User: The target is an antitoxin from unclassified Candidatus Gastranaerophilales, possibly just one domain of it.

Target sequence: MKTRFYYQIDYIDENGFANYIDTFCENKLKKAKKHWKILSLAQACISRDTYFVLDMYSYQEDETGLAIDDTDEWIKQILPERK

Starting nanobody, numbered sequentially like the target: QVQLVESGGGLVQAGDSLRLSCAASGRTNAIHFMAWFRQAPGKEREFVAAIHLRYGGTYYADSVRGRFTISKDNAKNTVNLRMNSLKSEDTAIYYCAALLSKDPSYLLGPEYYKYWGQGTQVTVSS

Here is the predicted structure of the unmutated complex.
């Protein structure tokens, strides 16, 4: 098995649910950050109770390069940065 | 890989309050939602409440909305169910369950939950 990573943007609504927006391969972190900034700037005029997050996830691949179901793990929130 | 342990069940009178706890251990970063289900004698297991472990969103069955509150304590890896205004129809075995899917459309179906606790009995007498 081989560990792989990806980045995901979700919209966090006023009730605290994460709503899927987009995913990016592990070598596309700069693109993911740029997209997050664009979405976050557009949101700035709407609500202080909702926001976008960029998170890092891991998953496992088998020897043939297929993703193994139910192996996804949340690693950390990349943006906004946490103190 | 994930262990769930419930506590807090017991015998109470109608109108009373009770607090259930579920402690999670093991591969907890794989869990996206924690939920409570219940099973009354002769009935199927039914959804009670769920919480998003990262961002705190809550979901309740209509039969308990306004009476029950689900919450999480990230420091202790625990999820709590505060049950107020208990009724005899709330009598059931209450199960804590863990959902590995990020998709909330799977919240209501017990068949989508990979990990379950042993259950704790709640009995409400009139």
């Amino acid at each position: 098995m081989k560990t792989r990573f990806y980045y995901q943007i979700d919209y966090i609504d006023e009730n605290g649910f994460a709503n899927y927006i987009d995913t990016f391969c592990e070598n596309k972190l700069k693109k993911a950050k740029k997209h997050w900034k664009i979405l976050s700037l557009a949101q700035a005029c709407i609500s202080r109770d909702t926001y976008f997050v960029l998170d890092m996830y891991s998953y496992q691949e088998d020897e043939t390069g297929l993703a193994i179901d139910d192996t996804d793990e949340w690693i950390k929130q990349i943006l906004p940065e946490r103190k | 890989q994930v262990q769930l342990v419930e506590s807090g069940g017991g015998l109470v009178q109608a109108g009373d309050s009770l607090r259930l706890s579920c402690a999670a251990s093991g591969r907890t970063n794989a869990i996206h939602f924690m939920a409570w289900f219940r099973q009354a004698p002769g009935k199927e297991r039914e959804f009670v409440a769920a919480i998003h472990l990262r961002y705190g969103g809550t979901y309740y069955a209509d039969s308990v909305r306004g009476r029950f509150t689900i919450s999480k304590d990230n420091a202790k890896n625990t999820v709590n169910l505060r049950m107020n205004s208990l009724k005899s129809e709330d009598t059931a075995i209450y199960y804590c369950a863990a959902l590995l899917s990020k998709d909330p459309s799977y919240l209501l179906g017990p068949e989508y939950y990979k990990y379950w606790g042993q259950g704790t009995q709640v009995t409400v007498s009139s």

Every structure and outcome here is computed, with no binding measurements behind it.

What does N29M/Y55V do to the nanobody?

Reply: It is predicted to weaken binding, so the starting design remains the reference. In that design, N29 in CDR1 forms a backbone hydrogen bond with target W74, while Y55 in CDR2 rests against target I12 and V53 and hydrogen-bonds to D55 and Q77. The candidate has no reliable pose, and the two mutations cannot be separated here.

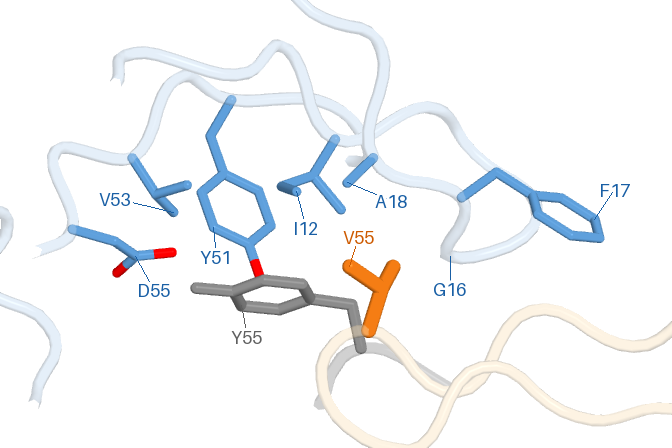
Y55V overlaid on the reference pose near target I12, V53 and D55, with the old side chain gray, the new one orange and target residues blue. These views use one predicted model apiece and draw its polar contacts as dashes; the text goes by what most predictions agree on, which may be fewer bonds.

User: How about R27K?

Reply: This is a predicted loss. R27 in CDR1 lies against target E73 and forms a salt bridge with it. Lysine keeps the charge, yet the candidate cannot be placed confidently, suggesting that arginine's reach or its broad hydrogen-bonding tip matters.

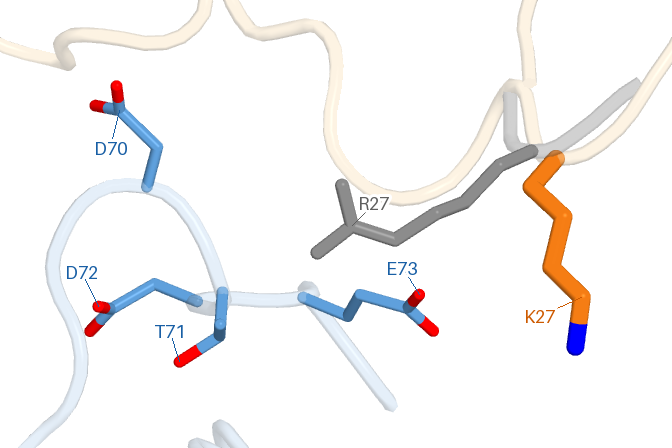
R27K overlaid on the reference pose beside target D70, T71, D72 and E73.

User: And M34T/H52N/G57A/Y112F?

Reply: The set is predicted to be harmful and leaves the pose uncertain. In the reference, M34 and Y112 make no consistent target contact, and H52 only grazes target G16 and A18. G57 in CDR2 hydrogen-bonds backbone to backbone with target G16, making it a plausible but unproven source of the loss.

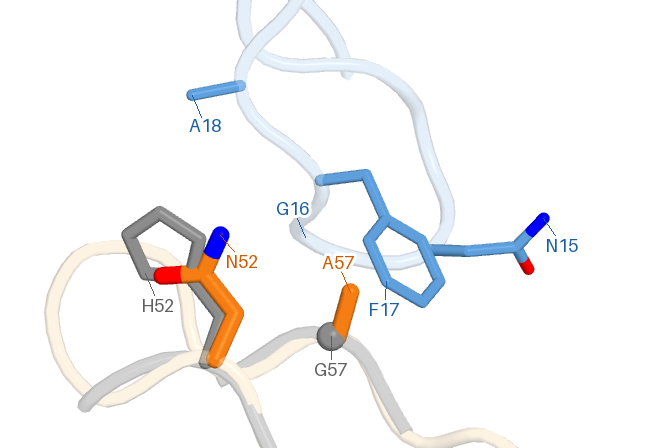
G57A and H52N overlaid on the reference pose near target G16, F17 and A18.

User: What happens with R27H/Y55R/G57R/L100V?

Reply: The candidate is a poorer predicted binder, with no dependable pose. It replaces the residues that engage target E73, the I12/V53 patch and G16 all at once, whereas L100 merely brushes target D70. Histidine is mostly uncharged and arginine is a doubtful match for a hydrophobic patch, but no single cause is isolated.

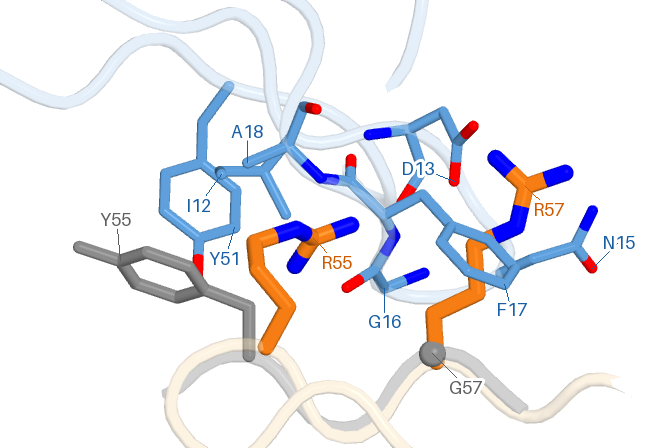
Y55R and G57R overlaid on the reference pose near target I12, G16 and A18.

User: What about Y55V alone?

Reply: It is predicted to weaken binding by itself, and the pose becomes uncertain. Valine is hydrophobic but short and has no hydroxyl. It probably cannot cover target I12 and V53 as the ring does, and its side chain cannot hydrogen-bond to D55 or Q77.

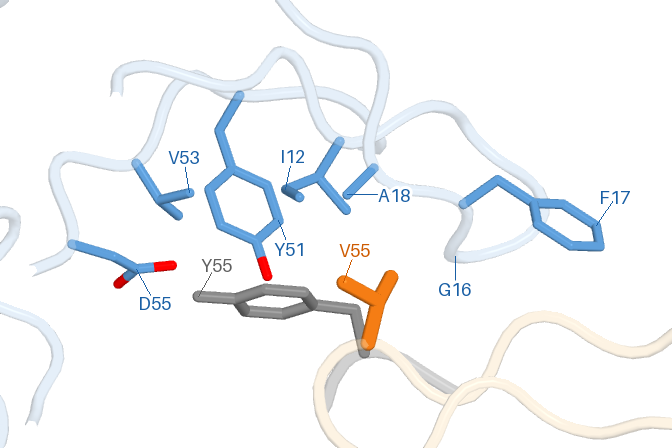
Y55V overlaid on the reference pose near target I12, V53 and D55.

User: How does R54L/L100I fare?

Reply: The modelled interface deteriorates, and no clear pose emerges. R54 in CDR2 lies against target W74, and arginine's flat, charged end generally suits an aromatic ring. Leucine may lose that fit, though the change at L100, on the edge of target D70, could contribute.

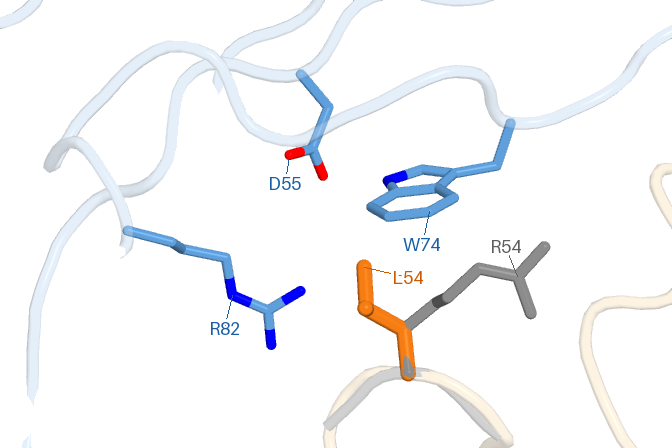
R54L overlaid on the reference pose near target D55, W74 and R82.

User: And R54G/G56R?

Reply: The pair is predicted to be harmful. Glycine removes the side chain that meets target W74, while arginine adds bulk where G56 skims target N15 and G16. Either could matter, and the model is too uncertain to show new contacts.

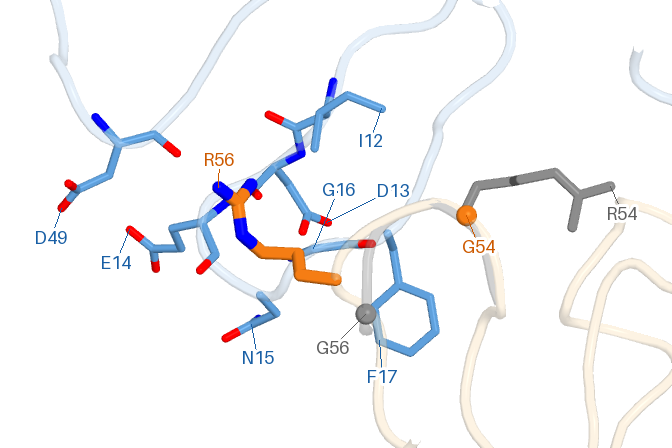
G56R and R54G overlaid on the reference pose near target N15, G16 and F17.

User: What does G57N do?

Reply: It gives a predicted loss and no trustworthy pose. Asparagine still has the backbone atoms to bond with target G16, so the likely problem is that this close approach needs glycine's small size or flexibility.

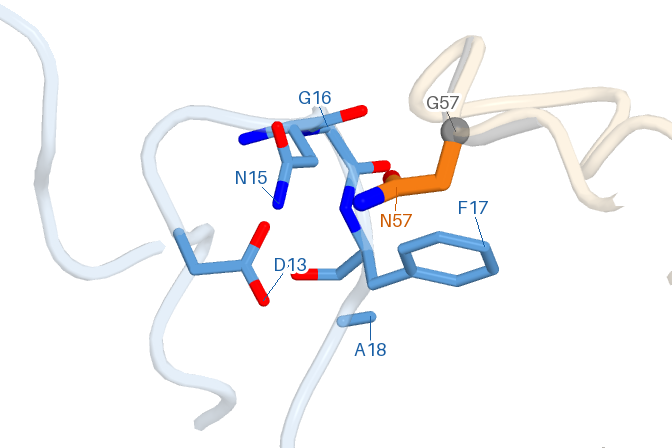
G57N overlaid on the reference pose near target N15, G16 and F17.

User: How about K102R?

Reply: It is predicted to strengthen binding, and this candidate becomes the reference. In CDR3, arginine keeps lysine's hydrogen bonds to target Y6 and Q8 and its packing against Y57, then adds a salt bridge with D72. Its broader tip probably serves more partners at once. Elsewhere, N29 settles against target W74 and Y55 against A18, although Y55 loses its bond to Q77 in this model.

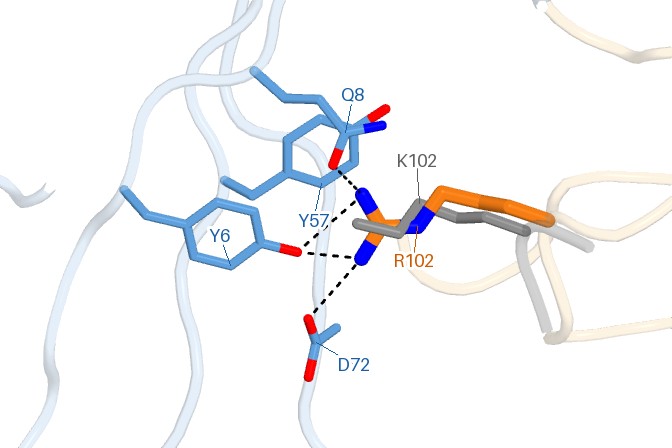
K102R with target Y6, Q8, Y57 and D72.

User: What comes of F33P/G56L?

Reply: The modelled interface deteriorates. F33 in CDR1 packs against target F17, which proline only grazes, and leucine at 56 loses glycine's faint contact with target G16. Binder H52 and L107 now meet F17, and T58 gains a backbone bond to target N15, but these apparently do not compensate.

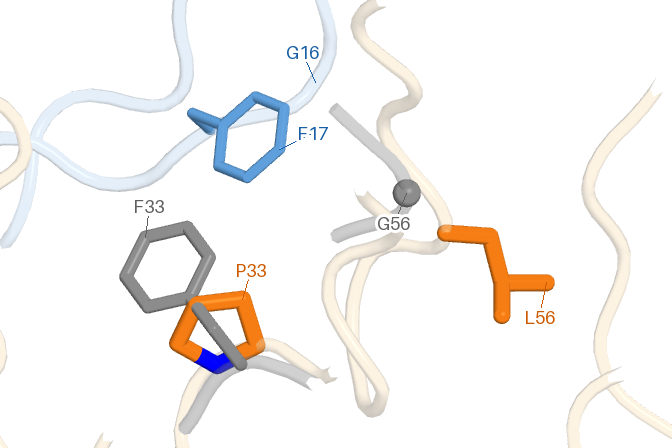
F33P and G56L with target G16 and F17.

User: And H32N/S101L?

Reply: This is a predicted gain, and both mutations enter the reference. The contacts do not explain it: H32 in CDR1 gives up its packing against target Y57, N29 stops packing against W74, and neither new residue touches the target consistently in this model.

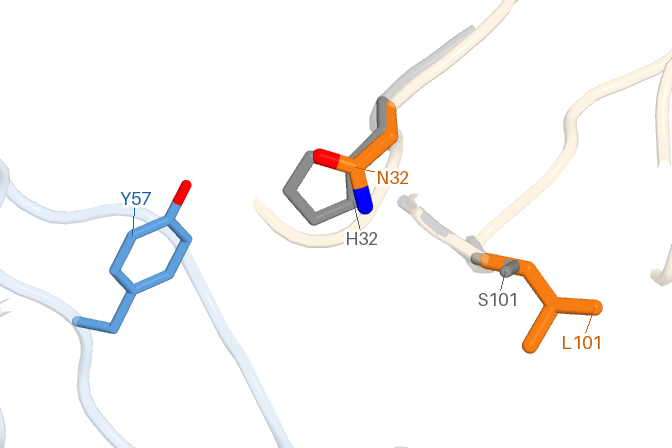
H32N and S101L with target Y57.

User: What about R54M/G57I/R102K/K114N?

Reply: The candidate is a far poorer predicted binder, with no reliable pose. It replaces the arginine against target W74, the glycine at G16, and both R102 and K114, which form salt bridges with target D72 and D70. The loss fits the earlier G57N and K102R results, but individual shares are unknown.

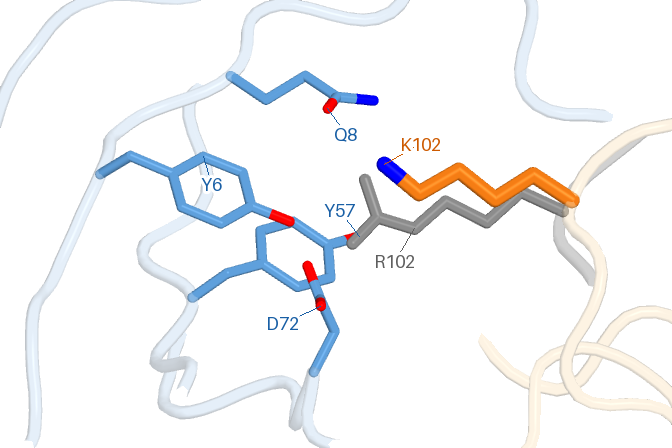
R102K overlaid on the reference pose near target Y6, Q8, Y57 and D72.

User: How does L107I/P110E fare?

Reply: It is predicted to be helpful and is carried forward. Neither CDR3 position has a stable target contact before or after. R27 gains a hydrogen bond to the backbone of target D72, so the effect may be indirect, perhaps through loop shape.

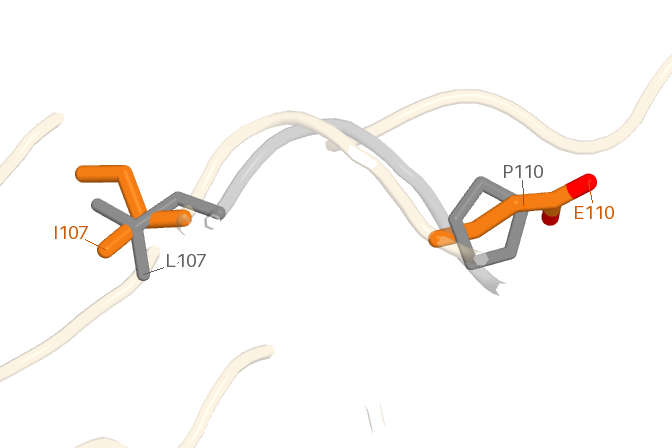
L107I and P110E, with no target residue close enough to draw.

User: And F33M/Y55N?

Reply: The pair is predicted to weaken binding greatly, leaving the pose unresolved. Both rings go: F33 against target F17, and Y55 against I12 and V53, where it bonds to D55 and, in the current reference, Q77. Asparagine can hydrogen-bond but probably lacks the reach and surface, though methionine may share the blame.

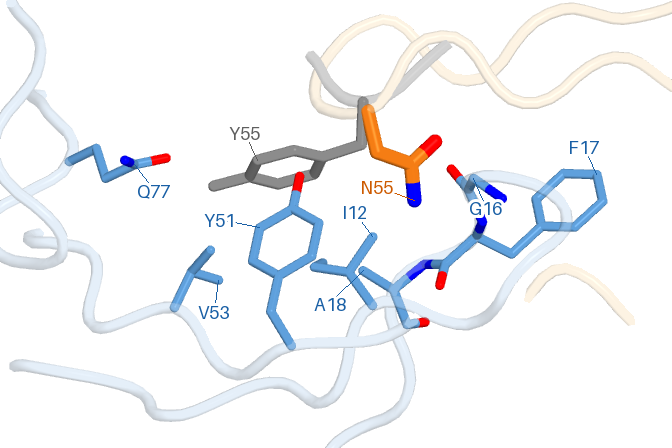
Y55N overlaid on the reference pose near target I12, V53 and Q77.

User: What does Y55L/P104L do?

Reply: It brings a large predicted loss, with no convincing pose. Leucine offers hydrophobic surface for target I12 and V53 but no hydroxyl for D55 or Q77. P104 in CDR3 packs against target F17 and may also stiffen its loop, so either mutation could be costly.

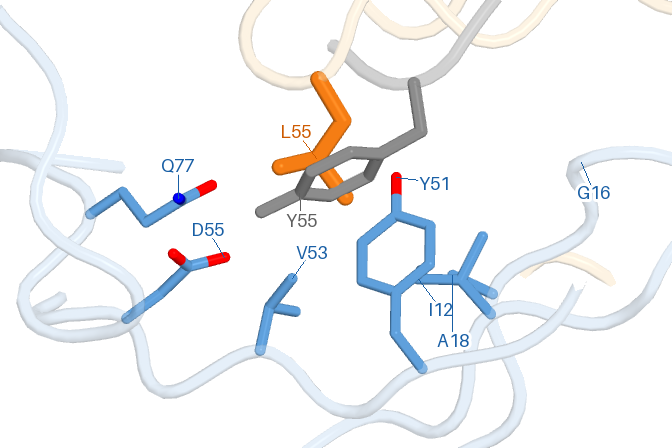
Y55L with target I12, V53, D55 and Q77.

User: How about L53W/D103V/L108P/Y112D?

Reply: The modelled interface improves, and all four join the reference. None of these positions, 53 in CDR2 and the others in CDR3, contacts the target consistently before or after. R27 now packs against target E73, and N29 packs against W74 and adds a bond to its backbone, while R102 loses target Q8 and Y57. The loops may be shifting, but no one mutation can be credited.

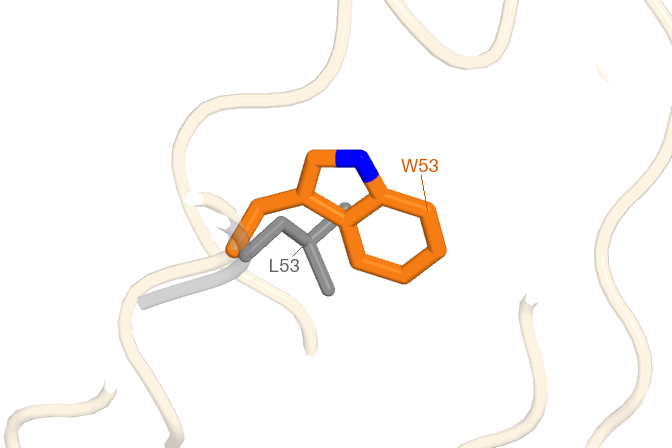
L53W, with no target residue close enough to draw.

User: And F33Y/K114L?

Reply: The pair is predicted to be harmful. Tyrosine only brushes target F17 and A18, where phenylalanine packed against F17, and leucine gives up K114's salt bridge and packing with target D70. L100 also loses its packing against D70, and N29 a bond to the W74 backbone. New contacts from binder H52, Y59 and L101 to target A18, F17 and W74, respectively, seem insufficient to offset this.

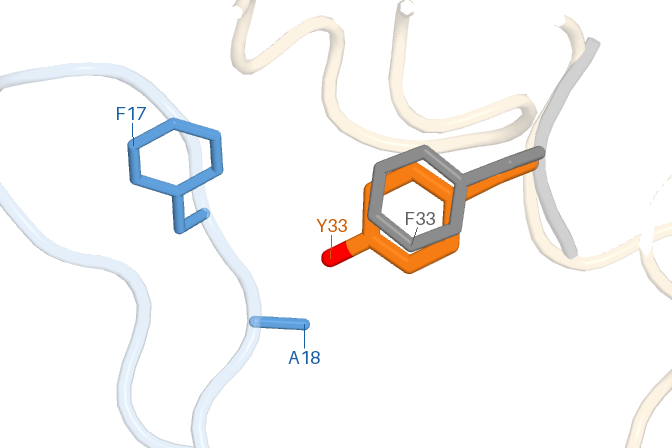
F33Y with target F17 and A18.

User: Which design is best overall?

Reply: It is the reference carrying H32N/L53W/S101L/K102R/D103V/L107I/L108P/P110E/Y112D. It is a far better predicted binder than the start, with moderate confidence in the modelled interface.

Its sequence is: QVQLVESGGGLVQAGDSLRLSCAASGRTNAINFMAWFRQAPGKEREFVAAIHWRYGGTYYADSVRGRFTISKDNAKNTVNLRMNSLKSEDTAIYYCAALLLRVPSYIPGEEDYKYWGQGTQVTVSS

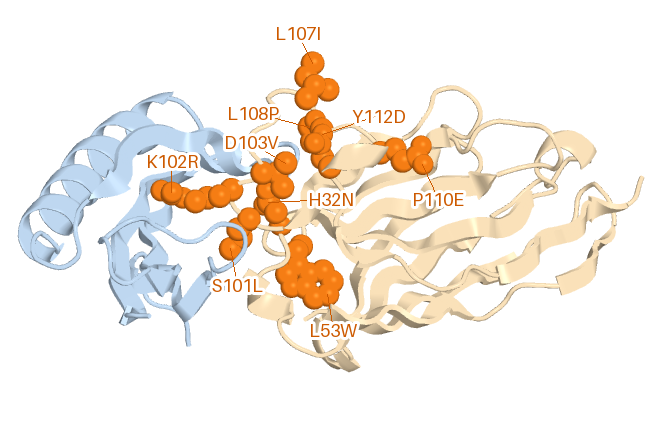
The whole final complex, with the target pale blue, the binder pale orange and side chains that differ from the start as orange spheres.

User: What does this target want from a binder?

Reply: The predictions favor positive side chains along the target's acidic stretch: R27 at E73, R102 at D72 and K114 at D70. Arginine outperforms lysine at both 27 and 102. In the best design, R27 also bonds to the backbone of target D70, T71 and D72, and R102 to Y6. Binder L100 packs against D70, and L101 against Y57, D72 and E73.

They also favor Y55, with a ring for target I12 and V53 and a hydroxyl for D55 and Q77, and G57 for the backbone bond to target G16. F33 against target F17, and N29 and R54 against W74, appear worth keeping, though these positions, like K114, change only in combinations.

The predictions argue against shrinking Y55, adding a side chain at 57 or giving up the salt bridges. Loop positions with little direct contact offer room for predicted gains, although the contacts leave those gains largely unexplained.